# Design review: a nanobody against a DUF2188 protein

The target was a DUF2188 domain-containing protein from Bacteroidota, and the sequence used may represent just one domain of it.

Target sequence: MSLDNYDMYKDGDNWAIKKRGNDKNTKVFKDLNKTEATQQAAALLKEKGNASLKIRKENGQIQEERTYPRSADPKNSPG

Starting nanobody (VHH): QVQLVETGGGLVQPGGSLRLSCAASGFTFSETAMGWARQVPGKGLEWVSYIISPSTKFYQDSVKGRFTISRDNAKSTVYLQMNSLKPEDTAVYYCATEGKTSTGDNGFASWGQGTQVTVSS

The predicted pose of the binder on its target:
């Protein structure tokens, strides 16, 4: 199965996620800090399945990447 | 196969402007985050700017307000407009694709041959 690739980034005062290829946000997490927004993004992508999320610092550099859930994950990334 | 070709470098006086272009091929450009990095003499390779989509862009602090990254997905091209150039901006500038690593500040997987930008009076 192919993964849908998402980025989580700071969009003005809010954290947001955006699917690669789209210019519009999938979701904007208003009045949430990064930890809270990440938890909600994870919940959304776990329901969707077959997604990756690049979680970015406020300056845009990648902090970490997570996969939700992935039955065909590489052996070293069972996440 | 991924190809990235940078153009637009040159010699310019402090306070001047240059526009860099990067022609890309060999991958799904519109779904690929792109960026610019530079090799500054005596320092390592450093990230300059990132663009995920036409409206989602990032800049390192030293270039904010002076540099503007943009992309034209129809032409598979990334641009860097560099204004108010300083001698500290002297470097070889590389267009790059984002890597897939999930750790640290590792940003780039593929890059071109680079274009020299020299800011000197």
């Amino acid at each position: 199965m192919s993964l849908d690739n998402y980025d989580m980034y700071k969009d003005g005062d809010n954290w947001a996620i955006k699917k690669r290829g789209n210019d519009k946000n999938t979701k904007v997490f208003k009045d949430l800090n990064k930890t809270e927004a990440t938890q909600q993004a994870a919940a959304l992508l776990k329901e969707k399945g077959n997604a990756s999320l690049k979680i970015r610092k406020e300056n845009g550099q990648i902090q970490e990447e997570r996969t939700y859930p992935r039955s065909a994950d590489p052996k070293n990334s069972p996440g | 196969q991924v190809q990235l070709v940078e153009t637009g470098g040159g010699l310019v006086q402090p306070g001047g402007s240059l526009r860099l272009s990067c022609a890309a091929s060999g991958f799904t450009f519109s779904e690929t985050a792109m960026g610019w990095a530079r090799q500054v003499p005596g320092k390592g390779l450093e990230w300059v700017s990132y663009i995920i989509s036409p409206s989602t862009k990032f800049y390192q602090d030293s270039v904010k307000g002076r540099f503007t990254i943009s992309r034209d997905n129809a032409k598979s091209t990334v641009y860097l407009q560099m204004n108010s150039l300083k001698p500290e901006d002297t470097a070889v500038y590389y267009c790059a694709t984002e890597g897939k690593t999930s750790t640290g500040d590792n940003g780039f997987a593929s890059w071109g041959q680079g274009t020299q930008v020299t800011v000197s009076s």

Residues are numbered sequentially along each chain, not by an antibody scheme. The site on the target was polar and rich in charges. Its strands supplied Asp7, Tyr9, Lys18, Arg56 and Glu65, beside loop stretches from Arg20 to Asp23 and from Lys57 to Ile62.

The starting binder met this surface mostly through CDR2, with help from Glu31 in CDR1, Glu98 in CDR3 and the framework's Trp47. Each step applied one or two script-chosen swaps to the best design so far, called the incumbent. All structures and binding effects here are computed estimates that only experiments could confirm.

## CDR1 and CDR2 at the center of the site

Step 1, Ala33Trp, ranked far worse than the starting design and was dropped. The binder's small alanine had only grazed the target's Arg20 and Arg56, and with tryptophan the complex could not be modelled reliably. There was probably too little room for an indole ring.

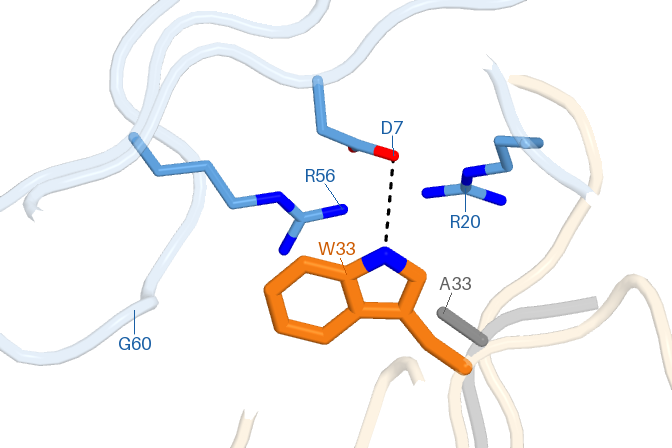
Ala33Trp, with the old side chain in gray, the new one in orange, and target residues Asp7, Arg20, Arg56 and Gly60 in blue. These views use one predicted model apiece and draw its polar contacts as dashes; only those that persist from model to model count as bonds in the text.

Step 2, Tyr50Arg, ranked better and became the incumbent. The tyrosine had made no consistent contact, whereas arginine hydrogen-bonded to the backbone of target Asn59 and lay against Gly60 and Gln61. Binder Asn106 also picked up contacts with target Gln61 and Ile62. A long, flexible hydrogen-bond donor seemed well suited to this loop's backbone.

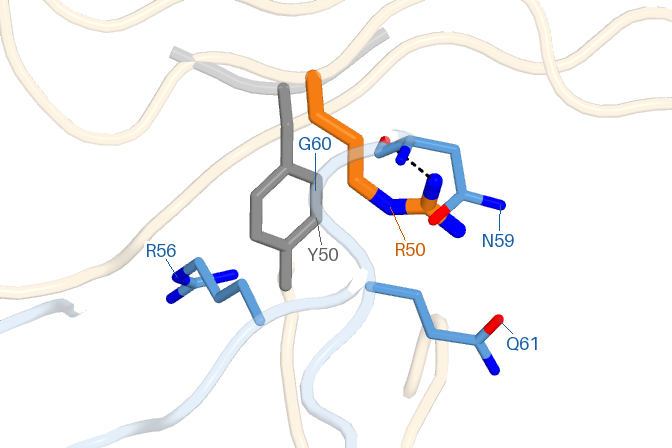
Tyr50Arg beside target Arg56, Asn59, Gly60 and Gln61.

## CDR2 and CDR3 facing the basic residues

In step 3, Ile52Trp+Glu98Asp underperformed badly in silico and was discarded. Binder Ile52 had rested on target Arg20 and Arg56, while binder Glu98 formed a salt bridge with that same Arg56 and touched target Ile62. The variant had no dependable binding mode. Added bulk, an acid with shorter reach, or both could have been responsible.

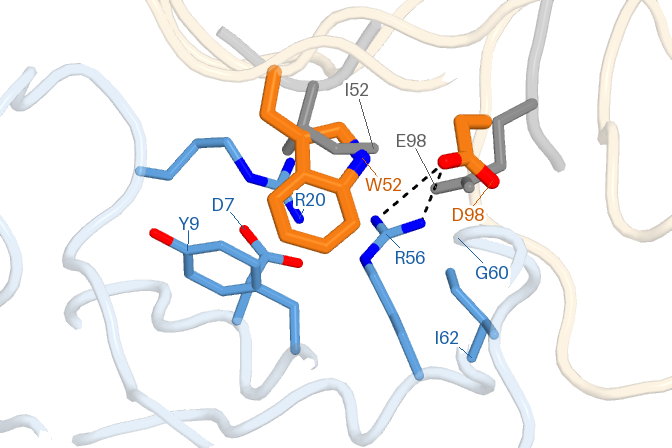
Ile52Trp+Glu98Asp among target Asp7, Arg20, Arg56 and Ile62.

Ser55Thr+Glu98Gln, step 4, ranked far below the incumbent. Binder Ser55 had hydrogen-bonded to target Lys18 and the Asp23 backbone. Threonine added a methyl group at this polar spot, and glutamine removed the charge that had paired with target Arg56. The binder could no longer be placed with confidence, and neither swap could be blamed alone.

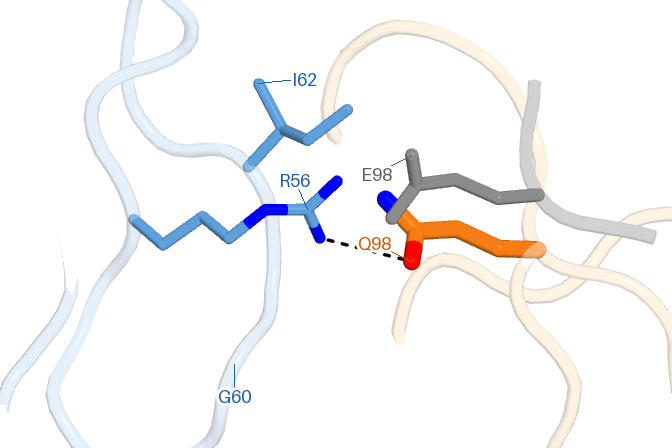
Glu98Gln with target Arg56, Gly60 and Ile62.

With Thr56Gly+Asn106Gln in step 5, the modelled interaction got weaker. Glycine gave up the threonine's hydrogen bond to target Lys18 and nearly all its contact with Tyr9. Binder Gln106 still touched target Ile62 but lacked the backbone hydrogen bond to Gln61. Extra packing by binder Glu31 and Ile52 apparently did not compensate, and the pair was set aside.

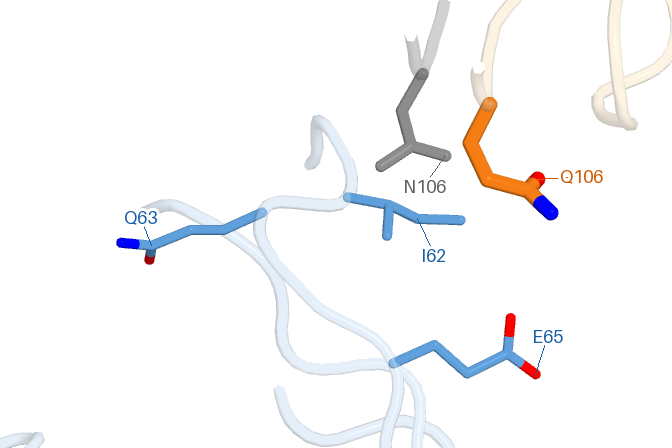
Asn106Gln near target Ile62, Gln63 and Glu65.

## CDR2 between the target's loops

Step 6, Ser53Asn, left the ranking about level, so the incumbent stayed. Serine had only brushed target Lys18, while the longer asparagine packed against it and hydrogen-bonded to the target's Asn22 backbone. These added contacts brought no clear predicted benefit.

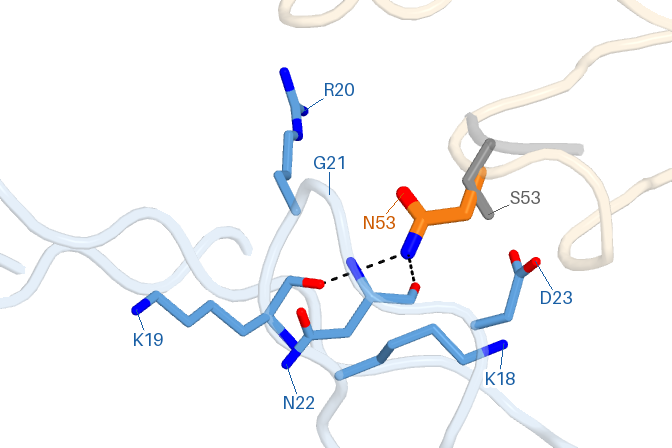
Ser53Asn along the target stretch from Lys18 to Asp23.

Arg50Gln+Ile52Trp, in step 7, was predicted to destabilize the complex severely. It shortened and neutralized the side chain that had reached target Asn59, and again put a large ring where isoleucine had met the target's arginines. No trustworthy pose emerged. Tryptophan at binder position 52 was a suspect shared with step 3, but it was not tested alone.

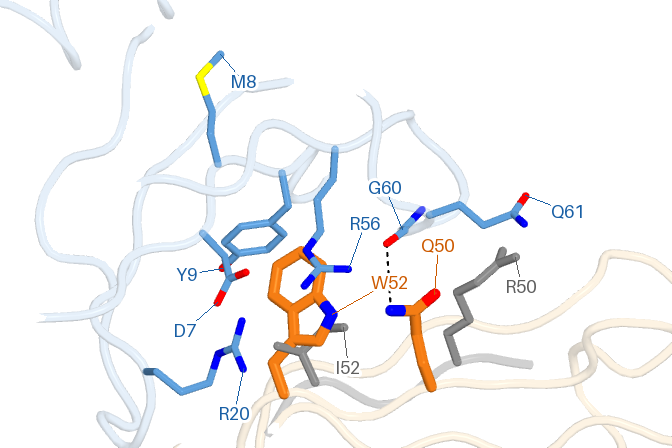
Arg50Gln+Ile52Trp with target Asp7, Arg20, Arg56, Gly60 and Gln61.

Step 8 tried Phe58Ile, which ranked worse and was not kept. Isoleucine preserved the packing against target Asn59 and Gly60 but lost Tyr9. The phenyl ring's breadth probably let it span the loop and the tyrosine together.

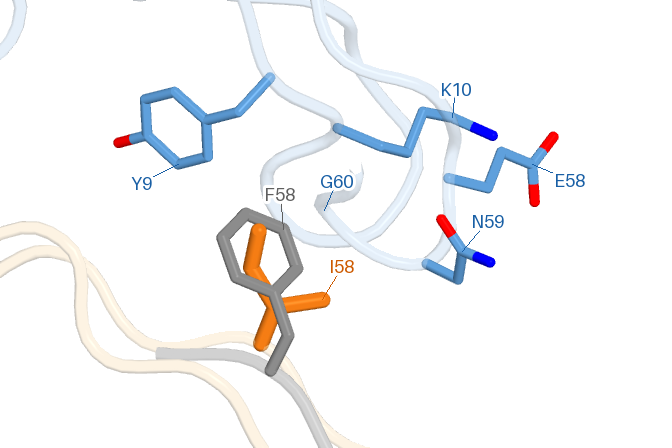
Phe58Ile beside target Tyr9, Asn59 and Gly60.

In step 9, Arg50Tyr+Ile52Leu underperformed the incumbent in silico. The restored tyrosine touched target Gly60 and Gln61 without bonding to Asn59, and binder Asn106 lost its hold on that loop, undoing much of step 2. Leucine met target Asp7 and Arg56 instead of Arg20 and Arg56. New CDR2 contacts with target Asp23 evidently fell short of making up the difference.

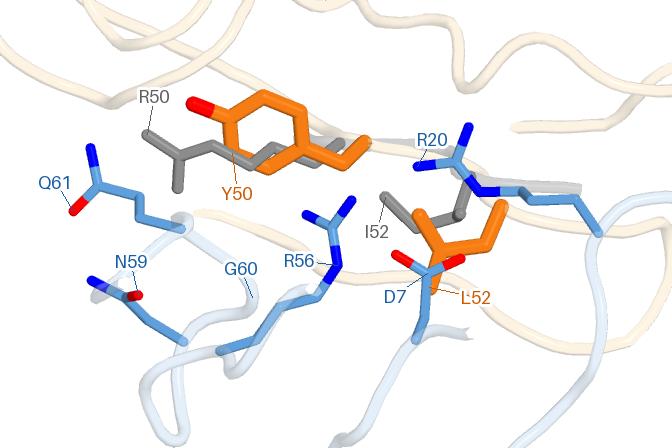
Arg50Tyr+Ile52Leu among target Asp7, Arg20, Arg56, Asn59 and Gln61.

Step 10, Ile52Thr+Phe58His, ranked far worse. Both swaps made hydrophobic binder residues more polar, one facing the target's arginines and the other its Tyr9, Asn59 and Gly60. The resulting binding mode was uncertain, so a loss of nonpolar packing was only a plausible explanation.

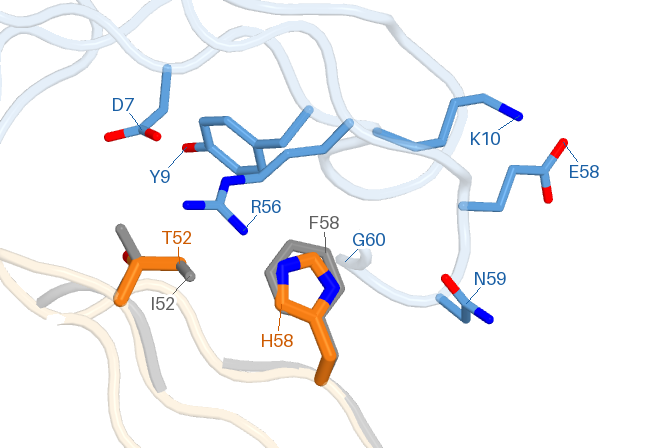
Ile52Thr+Phe58His laid onto the earlier design's pose, near target Tyr9, Arg56, Asn59 and Gly60.

The modelled interaction became much weaker with Ile52Tyr+Ser55His in step 11. Rings replaced both the isoleucine against the target's arginines and the small serine bonded to its Lys18 and Asp23. Crowding at either position was possible, though no reliable structure showed it. The incumbent still carried only Tyr50Arg.

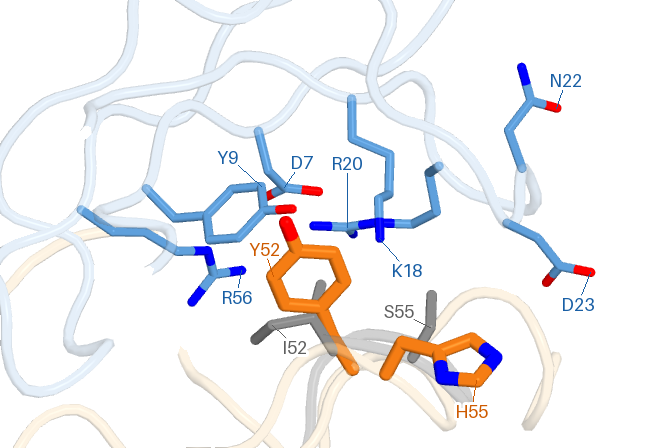
Ile52Tyr+Ser55His with target Lys18, Arg20, Asp23 and Arg56.

## The target's Arg20 loop and the CDR3 flank

Step 12, Glu31Gln+Ser53Asn, outperformed the incumbent in silico, and both swaps were carried forward. Binder Gln31 kept its backbone hydrogen bond to target Arg20, added a bond to that residue's backbone and packed against it. Binder Asn53 lay on target Lys18 and bonded to the Lys19 and Asn22 backbones. Binder Ser55 also gained bonds to target Asp23, although binder Asn106 lost its bond to target Gln61.

Ser53Asn alone had been neutral, so the gain appeared to need Gln31, by itself or together with Asn53. Unlike glutamate, glutamine can donate a side-chain hydrogen bond to a backbone carbonyl, which may have mattered more here than a charge opposite to the arginine's.

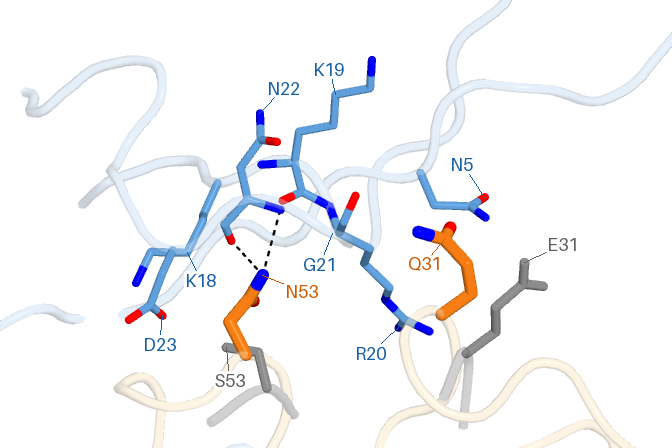
Glu31Gln+Ser53Asn with target Asn5 and the stretch from Lys18 to Asp23.

Ala33Gly+Lys100Leu, step 13, was predicted to destabilize the complex greatly and was rejected. Leucine lost the lysine's salt bridge to target Glu65 and found no lasting contact in its place. Glycine only skimmed target Arg20, and binder Asn53 traded its bonds to the target's Lys19 and Asn22 backbones for one to Gly21. The missing charge or a looser CDR1 could each have contributed.

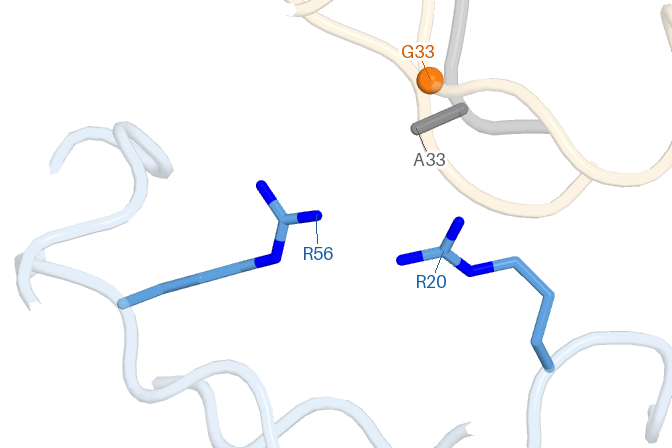
Ala33Gly near target Arg20 and Arg56.

Step 14, Asn53Asp+Asn106Ser, made little difference to the ranking and was not adopted. Aspartate formed a salt bridge with target Lys18 in place of the asparagine's bonds to the backbone, and serine kept the contact with target Ile62. Binder Pro54 and Ser55 lost contacts with target Asp23, so gains and losses may have cancelled.

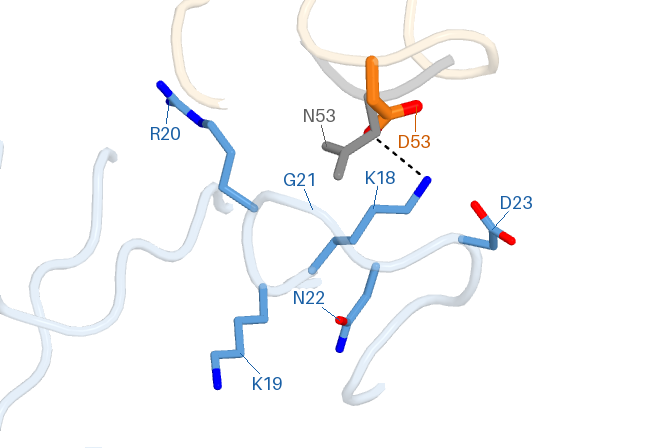
Asn53Asp beside target Lys18, Lys19, Asn22 and Asp23.

In step 15, Gln31Phe+Thr32Glu ranked far worse than the incumbent. Phenylalanine retained only the backbone hydrogen bond to target Arg20, which needs no particular side chain. Glutamate found no stable partner where threonine had lightly touched that arginine. The salt bridge from binder Lys100 to target Glu65 also disappeared, suggesting that the disturbance spread beyond CDR1.

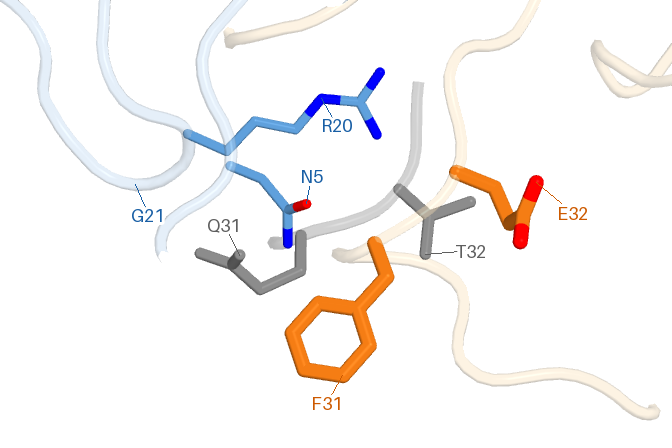
Gln31Phe+Thr32Glu with target Asn5, Arg20 and Gly21.

## CDR1 and CDR2 around the target's arginines

Step 16, Ser30Thr+Ile52Val, was predicted to stabilize the complex and gave the new incumbent. Threonine, like serine before it, made only glancing contact with the target. Valine stayed against target Arg20 but gave up Asp7 and Arg56. Meanwhile binder Phe58 reached target Arg56, and binder Asn106 hydrogen-bonded to target Glu65. A smaller residue at position 52 may have let its neighbors settle closer, but the two swaps were not separated.

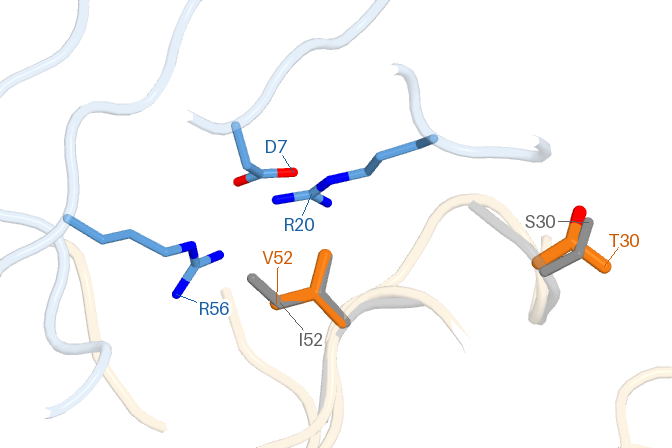
Ser30Thr+Ile52Val with target Asp7, Arg20 and Arg56.

Val52Leu, in step 17, made the modelled interaction far weaker, so valine stayed. Leucine packed on target Asp7 and Arg56 rather than Arg20, as it had in step 9. Binder Gln31 lost its packing on target Arg20 and its bond to that residue's backbone, while binder Asn53 came off target Lys18. Leucine's extra length and different branching seemed to shift the binder along the target loop, where new contacts formed with Gly21 and Asn22.

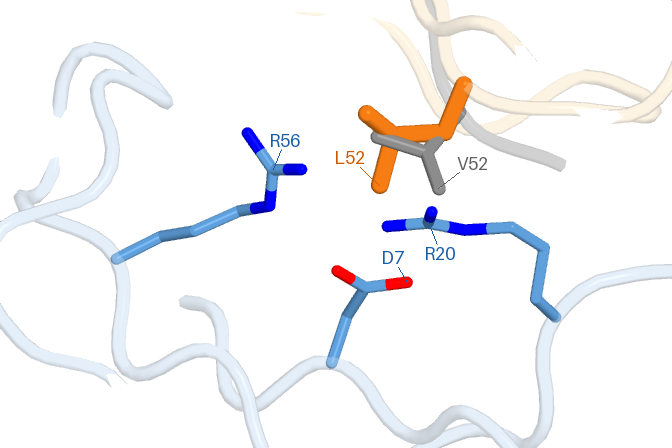
Val52Leu among target Asp7, Arg20 and Arg56.

Step 18, Thr32Asp, underperformed by a wide margin in silico and was dropped. Neither residue did more than graze target Arg20. The visible cost fell on the neighboring binder residue Gln31, which lost hydrogen bonds to target Asn5 and the Arg20 backbone, along with its packing. Thr32 may therefore have helped hold CDR1 in shape.

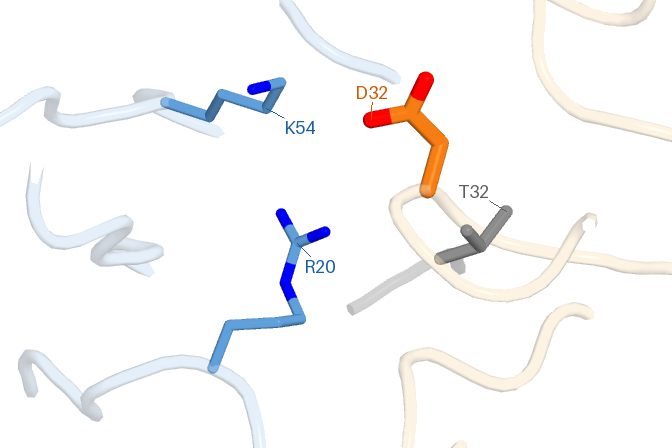
Thr32Asp near target Arg20 and Lys54.

In step 19, Arg50Tyr+Val52Leu ranked far worse, leaving the incumbent in place. Tyrosine scarcely reached target Gln61 and lacked the arginine's bond to Asn59, while leucine again moved from target Arg20 to Asp7 and Arg56. Binder Asn53, Phe58 and Asn106 also lost contacts. Val52Leu alone had already caused a large drop, so the tyrosine's share was unclear.

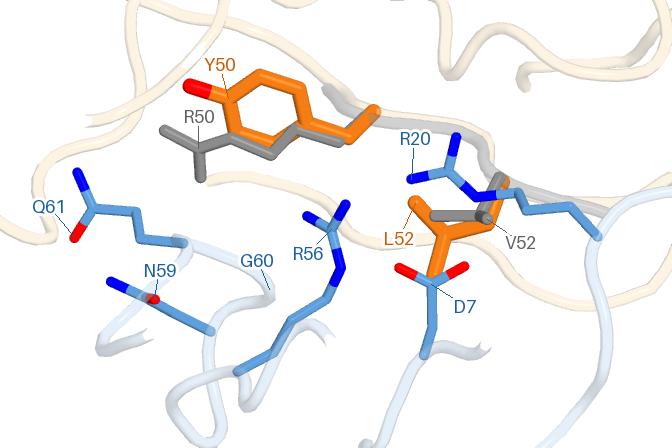
Arg50Tyr+Val52Leu with target Asp7, Arg20, Arg56, Asn59 and Gln61.

## The interface as a whole

The best design came from step 16. It carried Ser30Thr+Glu31Gln+Tyr50Arg+Ile52Val+Ser53Asn, ranked far better than the start, and had a confidently predicted interface.

Final nanobody: QVQLVETGGGLVQPGGSLRLSCAASGFTFTQTAMGWARQVPGKGLEWVSRIVNPSTKFYQDSVKGRFTISRDNAKSTVYLQMNSLKPEDTAVYYCATEGKTSTGDNGFASWGQGTQVTVSS

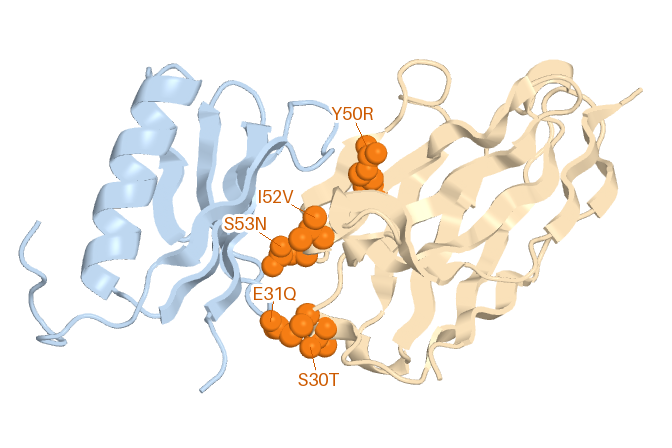
The whole final complex, with the target in pale blue, the binder in pale orange, and side chains that differ from the start as orange spheres.

The predictions favored a binder that offered hydrogen-bond donors to the backbone in and around the target's loops. Binder Arg50, reaching target Asn59, was the only swap that improved the ranking alone. Binder Gln31 and Asn53 together engaged the target from Lys18 to Asn22, although position 53 appeared tolerant of other small polar residues.

For packing, the predictions favored a compact, beta-branched hydrophobic residue at binder position 52, with valine in the best design, and phenylalanine at 58 against target Tyr9. Around these, binder Ser55 and Thr56 bonded to target Lys18, binder Glu98 paired with target Arg20 and Arg56, and binder Lys100 paired with target Glu65. These hydroxyls and charges looked worth keeping, though each was changed only alongside another swap.

The single swaps argued against bulk at binder position 33, leucine at 52, isoleucine at 58 and aspartate at 32. Paired swaps also cast doubt on aromatic or polar residues at 52. Despite the target's nearby Arg20, the predictions favored a neutral Gln31 and Thr32 in CDR1 over the variants with an acid at either position.